# A minibinder against replication protein P

The surface that this binder covered on replication protein P, from Gammaproteobacteria, had two main parts: a helical patch of mostly small or polar side chains, and a loop bearing an aspartate, prolines and two adjacent aromatic residues. The binder was a helical protein of 94 residues. All structures and binding outcomes described here were predicted by computation, and none was measured.

Target sequence: MQNRDGEALSRMSGYEHQYTNNDNVVNMSAERLVDALFKQLKQLFPAAVVTNLKTPEQEVAAKQQWIAAFAEGGIRTREQVSAGMRHARASDSPFWPSPGQFIKWCKD

Starting binder sequence: NKKKKKYEKALALANKLYNAVQDNFPQMSAKVRRVIDRLMKKILKLLKKVDGKLYKKFKKLFKKMRKDDGGKFKKIMKKFRKYFRKLKKAYEKQ

Modelled complex:
Amino acid sequence: MQNRDGEALSRMSGYEHQYTNNDNVVNMSAERLVDALFKQLKQLFPAAVVTNLKTPEQEVAAKQQWIAAFAEGGIRTREQVSAGMRHARASDSPFWPSPGQFIKWCKD
Amino acid sequence: NKKKKKYEKALALANKLYNAVQDNFPQMSAKVRRVIDRLMKKILKLLKKVDGKLYKKFKKLFKKMRKDDGGKFKKIMKKFRKYFRKLKKAYEKQ
């Protein structure tokens, strides 16, 4: 049953979901990708730390949105996220990107 | 610091506005344009209270953004990034 990454991820309260060789590999992989990404993006766009990611609750909510967006946008691999990070580093922008903008960078 | 909180809010709203414009250009629905206009108003209201110089800069920028049909989009967005950096610096002085 293919329910590894492209599919299984759905947005629900609870982040449930998924069926792989490891029970939560799809969710843990997406969560791990987004966790690592946020650490790097905060270094590039530090204004976010005092604005949209100021509290732990805001950061959790933002990560949930990004996890769902990655599932819907087909971002599943470290290589895709690395491509997005290359564009983020080359960007002449001080603005924390939207998930859609970052996904576009991942696919470019 | 009450002034510092207004700067923080202006920074957050400016980032929201920038992303809304970038993600929806060039084809913006009436619903999206209403959201953009509301964000612009909120930013200007905050800046008028704490930073008249940045208020004037953002007001002029937003006027150009409303009038542009795409021909000056890159220049307008570059200026937006520049003014956001100035807003961040002004915040850091608080």

The binder's first helix initially reached from target Thr51 and Lys54 to Phe95, Trp96 and Ser98 in the loop. Its fourth helix met target Ala47, Val50 and the stretch from Asp92 to Phe95. Each new design was made by mutating the best binder so far, called the reference, and was compared with it.

## 1. Position 81

With arginine 81 mutated to asparagine, the design was predicted to bind better and became the reference. In the fourth helix, the arginine had hydrogen-bonded to the backbone of target Asp92 and lain along Ser93, Pro94 and Phe95. Asparagine kept only the contact with Pro94, but binder Tyr18 gained a hydrogen bond to target Ser93, and binder Arg85 took over the Asp92 backbone. The shorter side chain may have given its neighbours room.

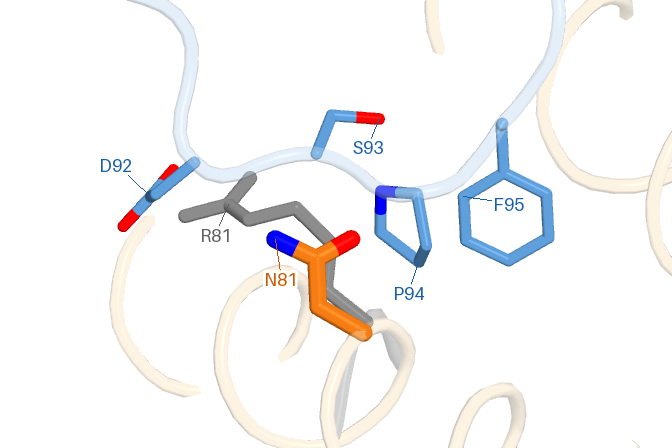
Arginine 81 (gray) to asparagine (orange), with target Asp92, Ser93, Pro94 and Phe95 in blue. Here and below, any dashes link polar atoms that lie close in one sampled model; the text follows the consensus of the predictions, so the two can differ.

## 2. Positions 8 and 14

Mutating glutamate 8 to methionine and alanine 14 to valine, both in the first helix, had a strongly negative predicted effect. The glutamate had formed a salt bridge with target Lys54, while the alanine had only grazed target Phe95. Methionine cannot supply that charge, but the design could not be placed reliably on the target, so its new contacts were unknown.

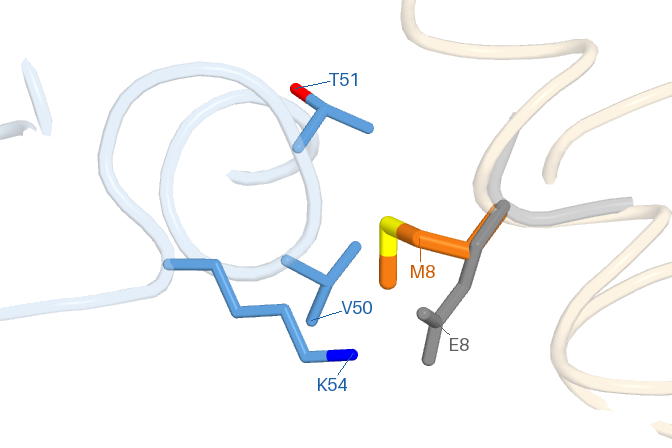
Glutamate 8 to methionine, overlaid on the reference's pose near target Val50, Thr51 and Lys54.

## 3. Positions 84 and 89

Phenylalanine 84 to glycine, together with lysine 89 to alanine, had a positive predicted effect, and both fourth-helix mutations were carried forward. The ring had rested on target Ala47, Pro94 and Phe95, whereas glycine hardly reached the loop. Position 89 made no lasting contact in either form.

Binder Ala14 now settled against target Phe95, and binder Asn15 and Gln22 gained hydrogen bonds to target Asn52 and Gln101, respectively, although binder Tyr18 lost its bond to Ser93. Removing the ring may have let the first helix sit closer, but neither mutation was tested alone.

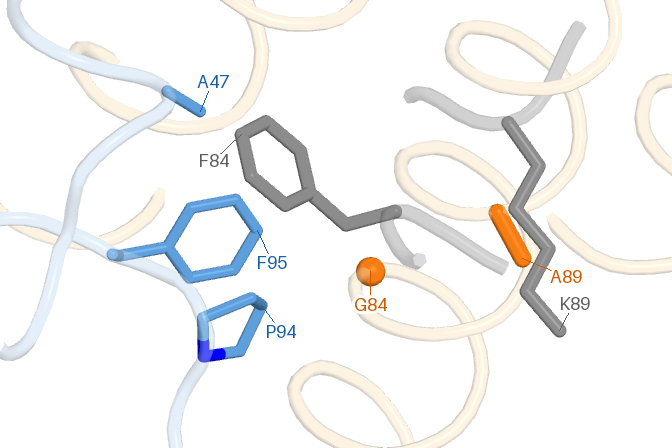
Phenylalanine 84 to glycine and lysine 89 to alanine, with target Ala47, Pro94 and Phe95.

## 4. Positions 8 and 14

A design combining glutamate 8 to glutamine with alanine 14 to phenylalanine was predicted to bind far worse. The neutral glutamine exchanged the salt bridge with target Lys54 for a hydrogen bond to the Val50 backbone. The new ring touched target Phe95, but binder Phe80 no longer did, and binder Asn15 and Asn81 lost hydrogen bonds to target Asn52 and Ser93. Both the missing charge and crowding around Phe95 were plausible causes.

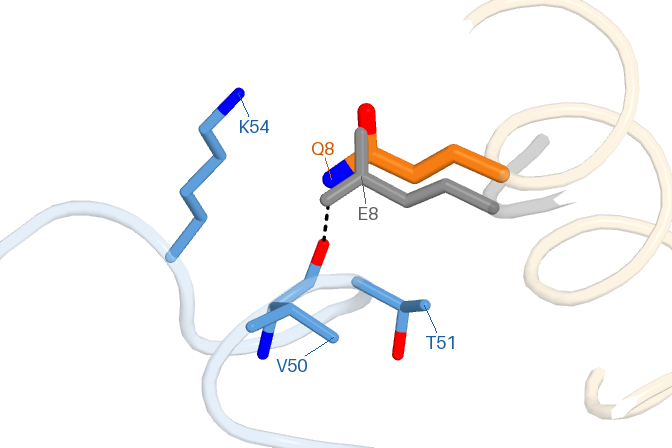
Glutamate 8 to glutamine, with target Val50, Thr51 and Lys54.

## 5. Positions 11 and 12

Leucine 11 to asparagine and alanine 12 to glycine left predicted binding about the same, and the reference stood. Position 11 remained in glancing contact with the target's helical patch. Alanine 12 had leaned on target Thr51; glycine instead made a backbone hydrogen bond to target Asn52, which lost its bond to binder Asn15. One bond may have compensated for the other.

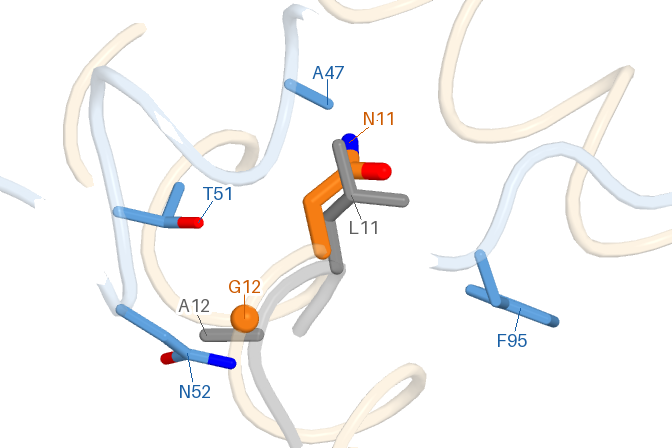
Leucine 11 to asparagine and alanine 12 to glycine, with target Ala47, Thr51, Asn52 and Phe95.

## 6. Positions 15, 81 and 91

For asparagine 15 to glutamine, asparagine 81 to glutamate and tyrosine 91 to arginine, the predicted effect was negative. Glutamine kept the hydrogen bond to the target's Trp96 backbone but not the one to Asn52. Glutamate gave up the bond to target Ser93, while arginine still lay against target Val50. The salt bridges to target Lys54 and Asp92 also disappeared, so the losses were too widespread to assign to one mutation.

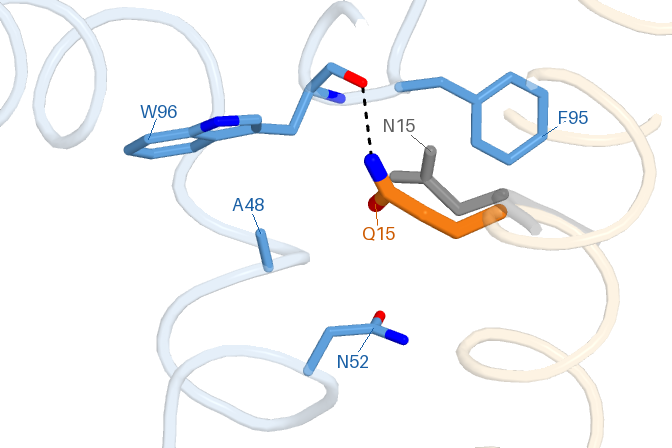
Asparagine 15 to glutamine, with target Ala48, Asn52, Phe95 and Trp96.

## 7. Position 27

Glutamine 27 to proline made little difference to predicted binding and was not retained. Neither residue had a persistent contact with the target, and the binder loop that held this position apparently tolerated proline's restricted backbone.

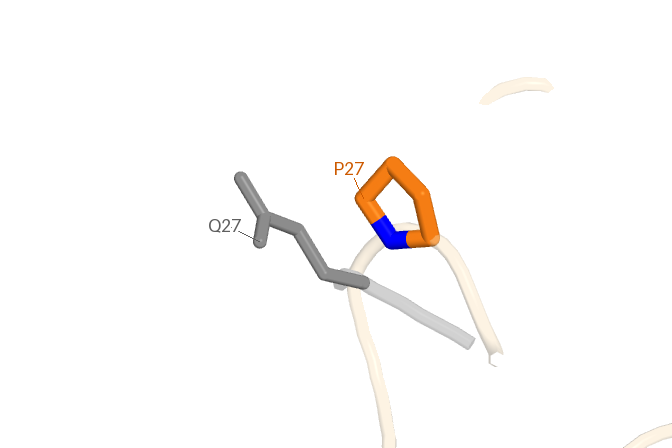
Glutamine 27 to proline, with no target residue near enough to be drawn.

## 8. Positions 12, 15 and 81

The design bearing alanine 12 to lysine, asparagine 15 to glutamate and asparagine 81 to arginine was predicted to bind worse. Lysine touched target Asn52 as well as Thr51, and glutamate preserved the hydrogen bonds to target Asn52 and Trp96. Arginine traded a bond to target Ser93 for a salt bridge with Asp92. These contacts did not explain the decline, although partly burying new charges can be costly.

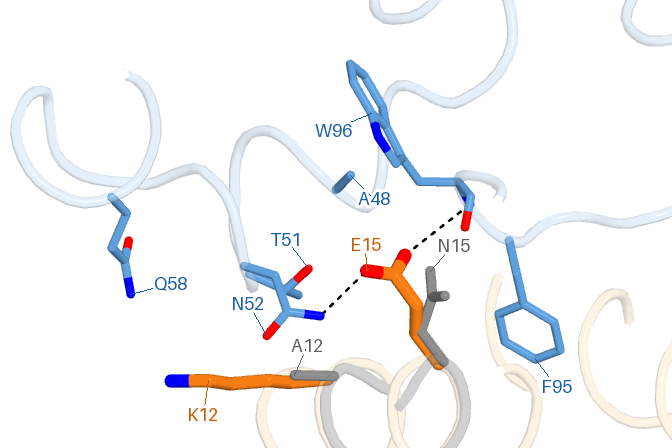
Asparagine 15 to glutamate and alanine 12 to lysine, with target Thr51, Asn52, Phe95 and Trp96.

## 9. Position 14

Mutation of alanine 14 to serine was predicted to be roughly neutral, so the reference was unchanged. Serine lay against target Phe95 as alanine had. Since both designs with larger residues here had fared much worse, small size may have mattered more than polarity, though those designs had also lacked binder Glu8.

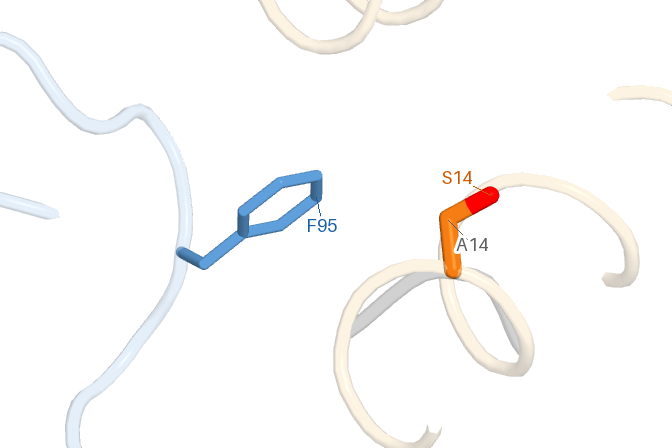
Alanine 14 to serine, beside target Phe95.

## 10. Positions 19 and 23

With asparagine 19 mutated to serine and aspartate 23 to histidine, the binder was predicted to bind much worse. These first-helix residues had hydrogen-bonded to the target's Trp96 backbone and Ser98, respectively. The shorter serine only brushed Trp96, and histidine found no stable partner. Contacts with target Ala47, Asn52 and Lys54 were lost too, suggesting that the pair helped to position the whole binder.

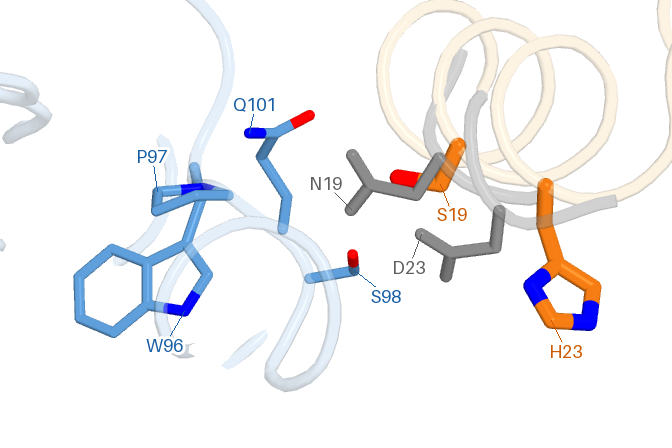
Asparagine 19 to serine and aspartate 23 to histidine, with target Trp96, Pro97, Ser98 and Gln101.

## 11. Position 81

Reverting asparagine 81 to arginine had no clear predicted effect, and asparagine stayed. A salt bridge with target Asp92 replaced the hydrogen bond to Ser93 and the contact with Pro94. Asparagine's advantage in design 1 therefore seemed to depend on its surroundings, which had then included binder Phe84. The result also pointed to position 12 or 15 as the likelier source of the decline in design 8.

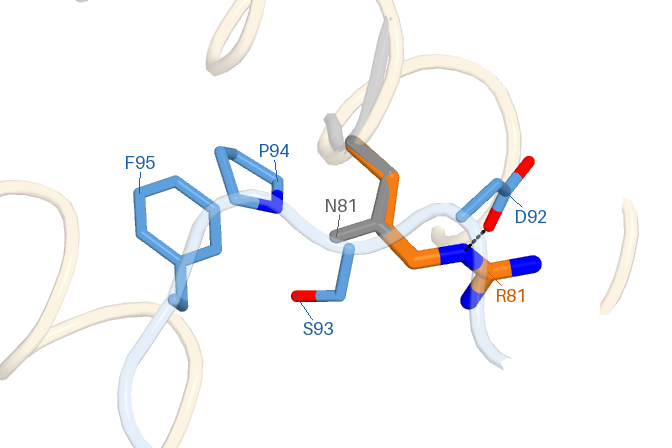
Asparagine 81 to arginine, with target Asp92, Ser93, Pro94 and Phe95.

## 12. Positions 12 and 23

Alanine 12 to threonine, paired with aspartate 23 to glutamine, produced a large negative predicted effect. Threonine maintained the contact with target Thr51, but glutamine lost the hydrogen bond to target Ser98 and scarcely reached it. That was the visible loss, although a cost from the bulkier, branched threonine could not be excluded.

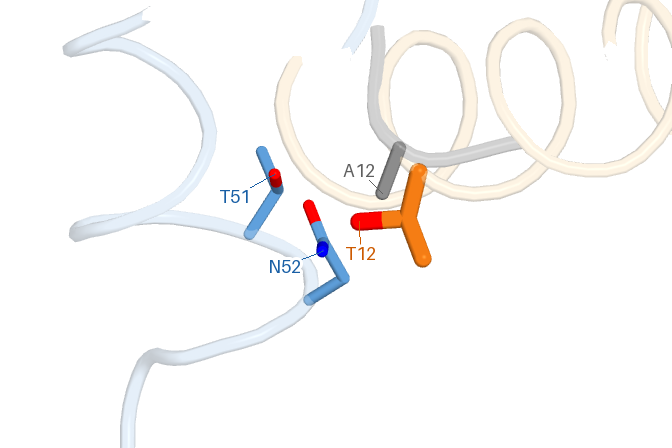
Alanine 12 to threonine, with target Thr51 and Asn52.

## 13. Positions 23 and 91

Aspartate 23 to histidine and tyrosine 91 to phenylalanine gave a design predicted to bind worse. The ring at position 91 still rested on target Val50 without its hydroxyl group, whereas histidine again failed to engage target Ser98. The loss of aspartate was thus the more probable cause.

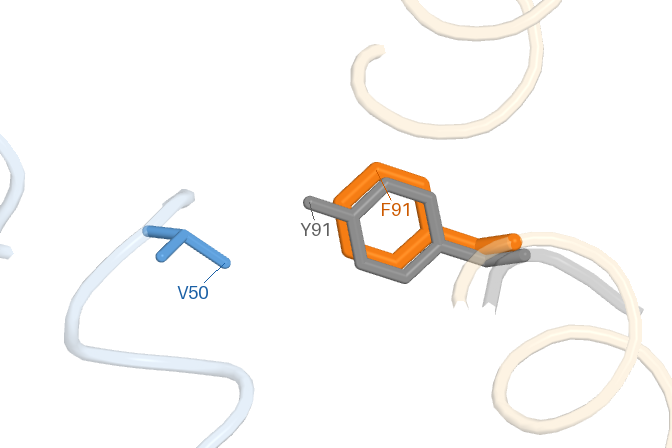
Tyrosine 91 to phenylalanine, beside target Val50.

## 14. Positions 23, 81 and 85

The predicted effect of aspartate 23 to glutamate, asparagine 81 to phenylalanine and arginine 85 to lysine was strongly negative. Glutamate still hydrogen-bonded to target Ser98. Phenylalanine covered target Asp92 through Pro94 but could not bond to Ser93, and lysine kept the salt bridge with Asp92 while releasing its backbone.

Farther away, the binder lost its salt bridge with target Lys54, its hydrogen bond to Asn52 and its packing against Gln101. New packing on target Val50, Pro94 and Trp96 apparently did not compensate.

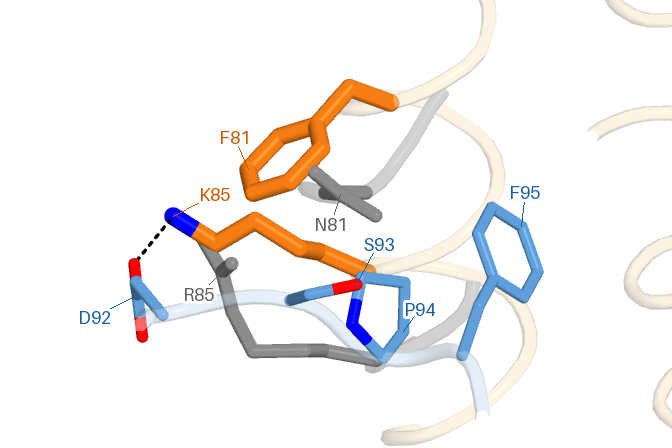
Asparagine 81 to phenylalanine and arginine 85 to lysine, with target Asp92 through Phe95.

## 15. Positions 11, 14 and 88

Leucine 11 to methionine, alanine 14 to serine and lysine 88 to isoleucine yielded a design predicted to bind better, which became the reference. Where leucine had only skimmed the surface, flexible methionine settled on target Thr51. Isoleucine kept lysine's contact with target Ala47 and added Pro94. Serine stayed against target Phe95, and binder Asn15 gained packing against target Trp96. Because serine alone had been neutral, the gain probably involved the fit of one or both hydrophobic side chains.

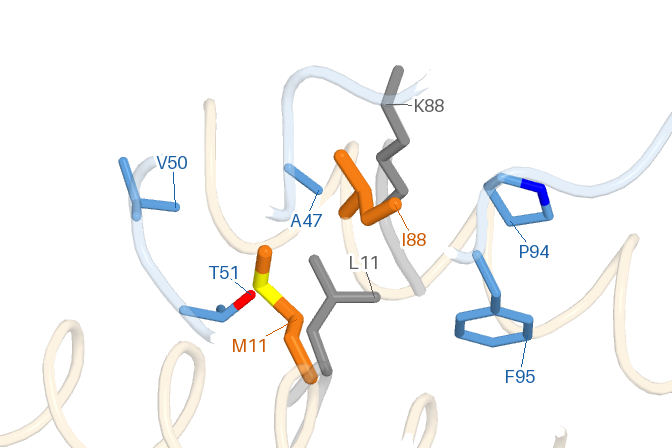
Leucine 11 to methionine and lysine 88 to isoleucine, with target Ala47, Val50, Thr51, Pro94 and Phe95.

## 16. Positions 3, 81 and 93

After mutation of lysine 3 to arginine, asparagine 81 to aspartate and lysine 93 to alanine, predicted binding was essentially unchanged, and none was kept. Binder positions 3 and 93 made no sustained contact before or after. Aspartate, nearly identical to asparagine in shape, reproduced its hydrogen bond to target Ser93 and its packing on Ser93 and Pro94.

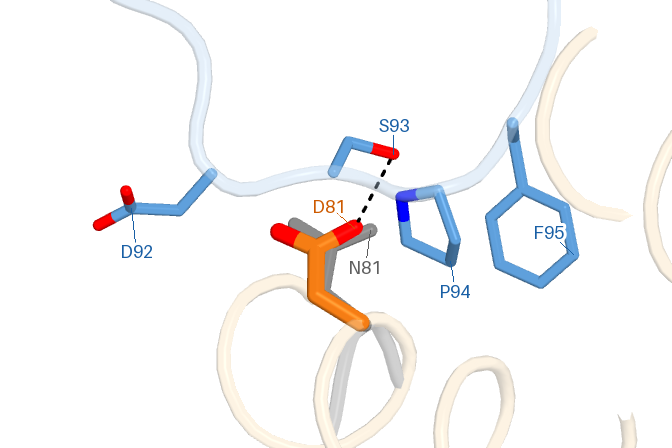
Asparagine 81 to aspartate, with target Asp92 through Phe95.

## 17. Position 85

Arginine 85 to phenylalanine was predicted to leave binding much as it was, and was not adopted. Arginine had hydrogen-bonded to the target's Asp92 backbone and touched Pro94. The ring instead spread over Asp92, Ser93 and Pro94, perhaps offsetting the lost bond with broader packing.

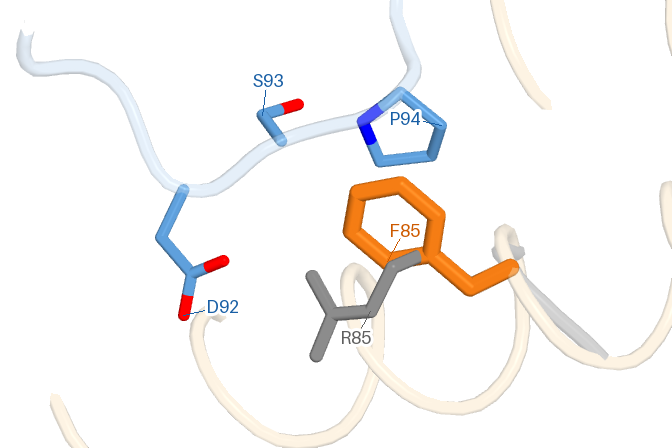
Arginine 85 to phenylalanine, with target Asp92, Ser93 and Pro94.

## What the target wants from a binder

Design 15 was the best overall and was predicted to bind far better than the starting binder, with a confidently modelled interface. It differed from the start in carrying Met11, Ser14, Asn81, Gly84, Ile88 and Ala89.

Final binder sequence: NKKKKKYEKAMALSNKLYNAVQDNFPQMSAKVRRVIDRLMKKILKLLKKVDGKLYKKFKKLFKKMRKDDGGKFKKIMKKFNKYGRKLIAAYEKQ

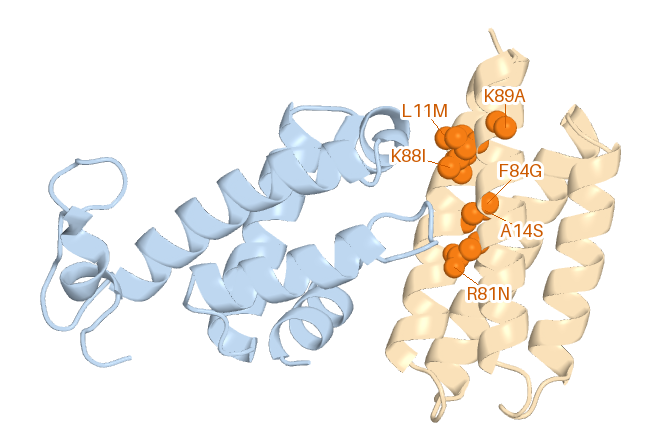
The final complex, with the target pale blue, the binder pale orange and side chains that differ from the start as orange spheres.

The predictions favored a row of polar side chains along the binder's first helix: Glu8 for target Lys54, Asn15 for target Asn52 and the Trp96 backbone, Asn19 for that same backbone, and Asp23 for target Ser98. Every design that replaced one of these, even conservatively, was predicted to bind worse, although none was mutated alone.

Around target Phe95, the favored arrangement combined the binder's aromatic Tyr18 and Phe80 with alanine or serine at 14 and glycine at 84. Nonpolar contact continued through binder Met11 and Ala12 on target Thr51, Ile88 on target Ala47 and Pro94, and Tyr91 on target Val50. The binder had more freedom opposite target Asp92 and Ser93: with Gly84 in place, position 81 accepted asparagine, aspartate or arginine, and position 85 accepted arginine or phenylalanine.

On the evidence of combined mutations, the predictions argued against enlarging binder positions 12 and 14, and against altering the length or charge of the polar row.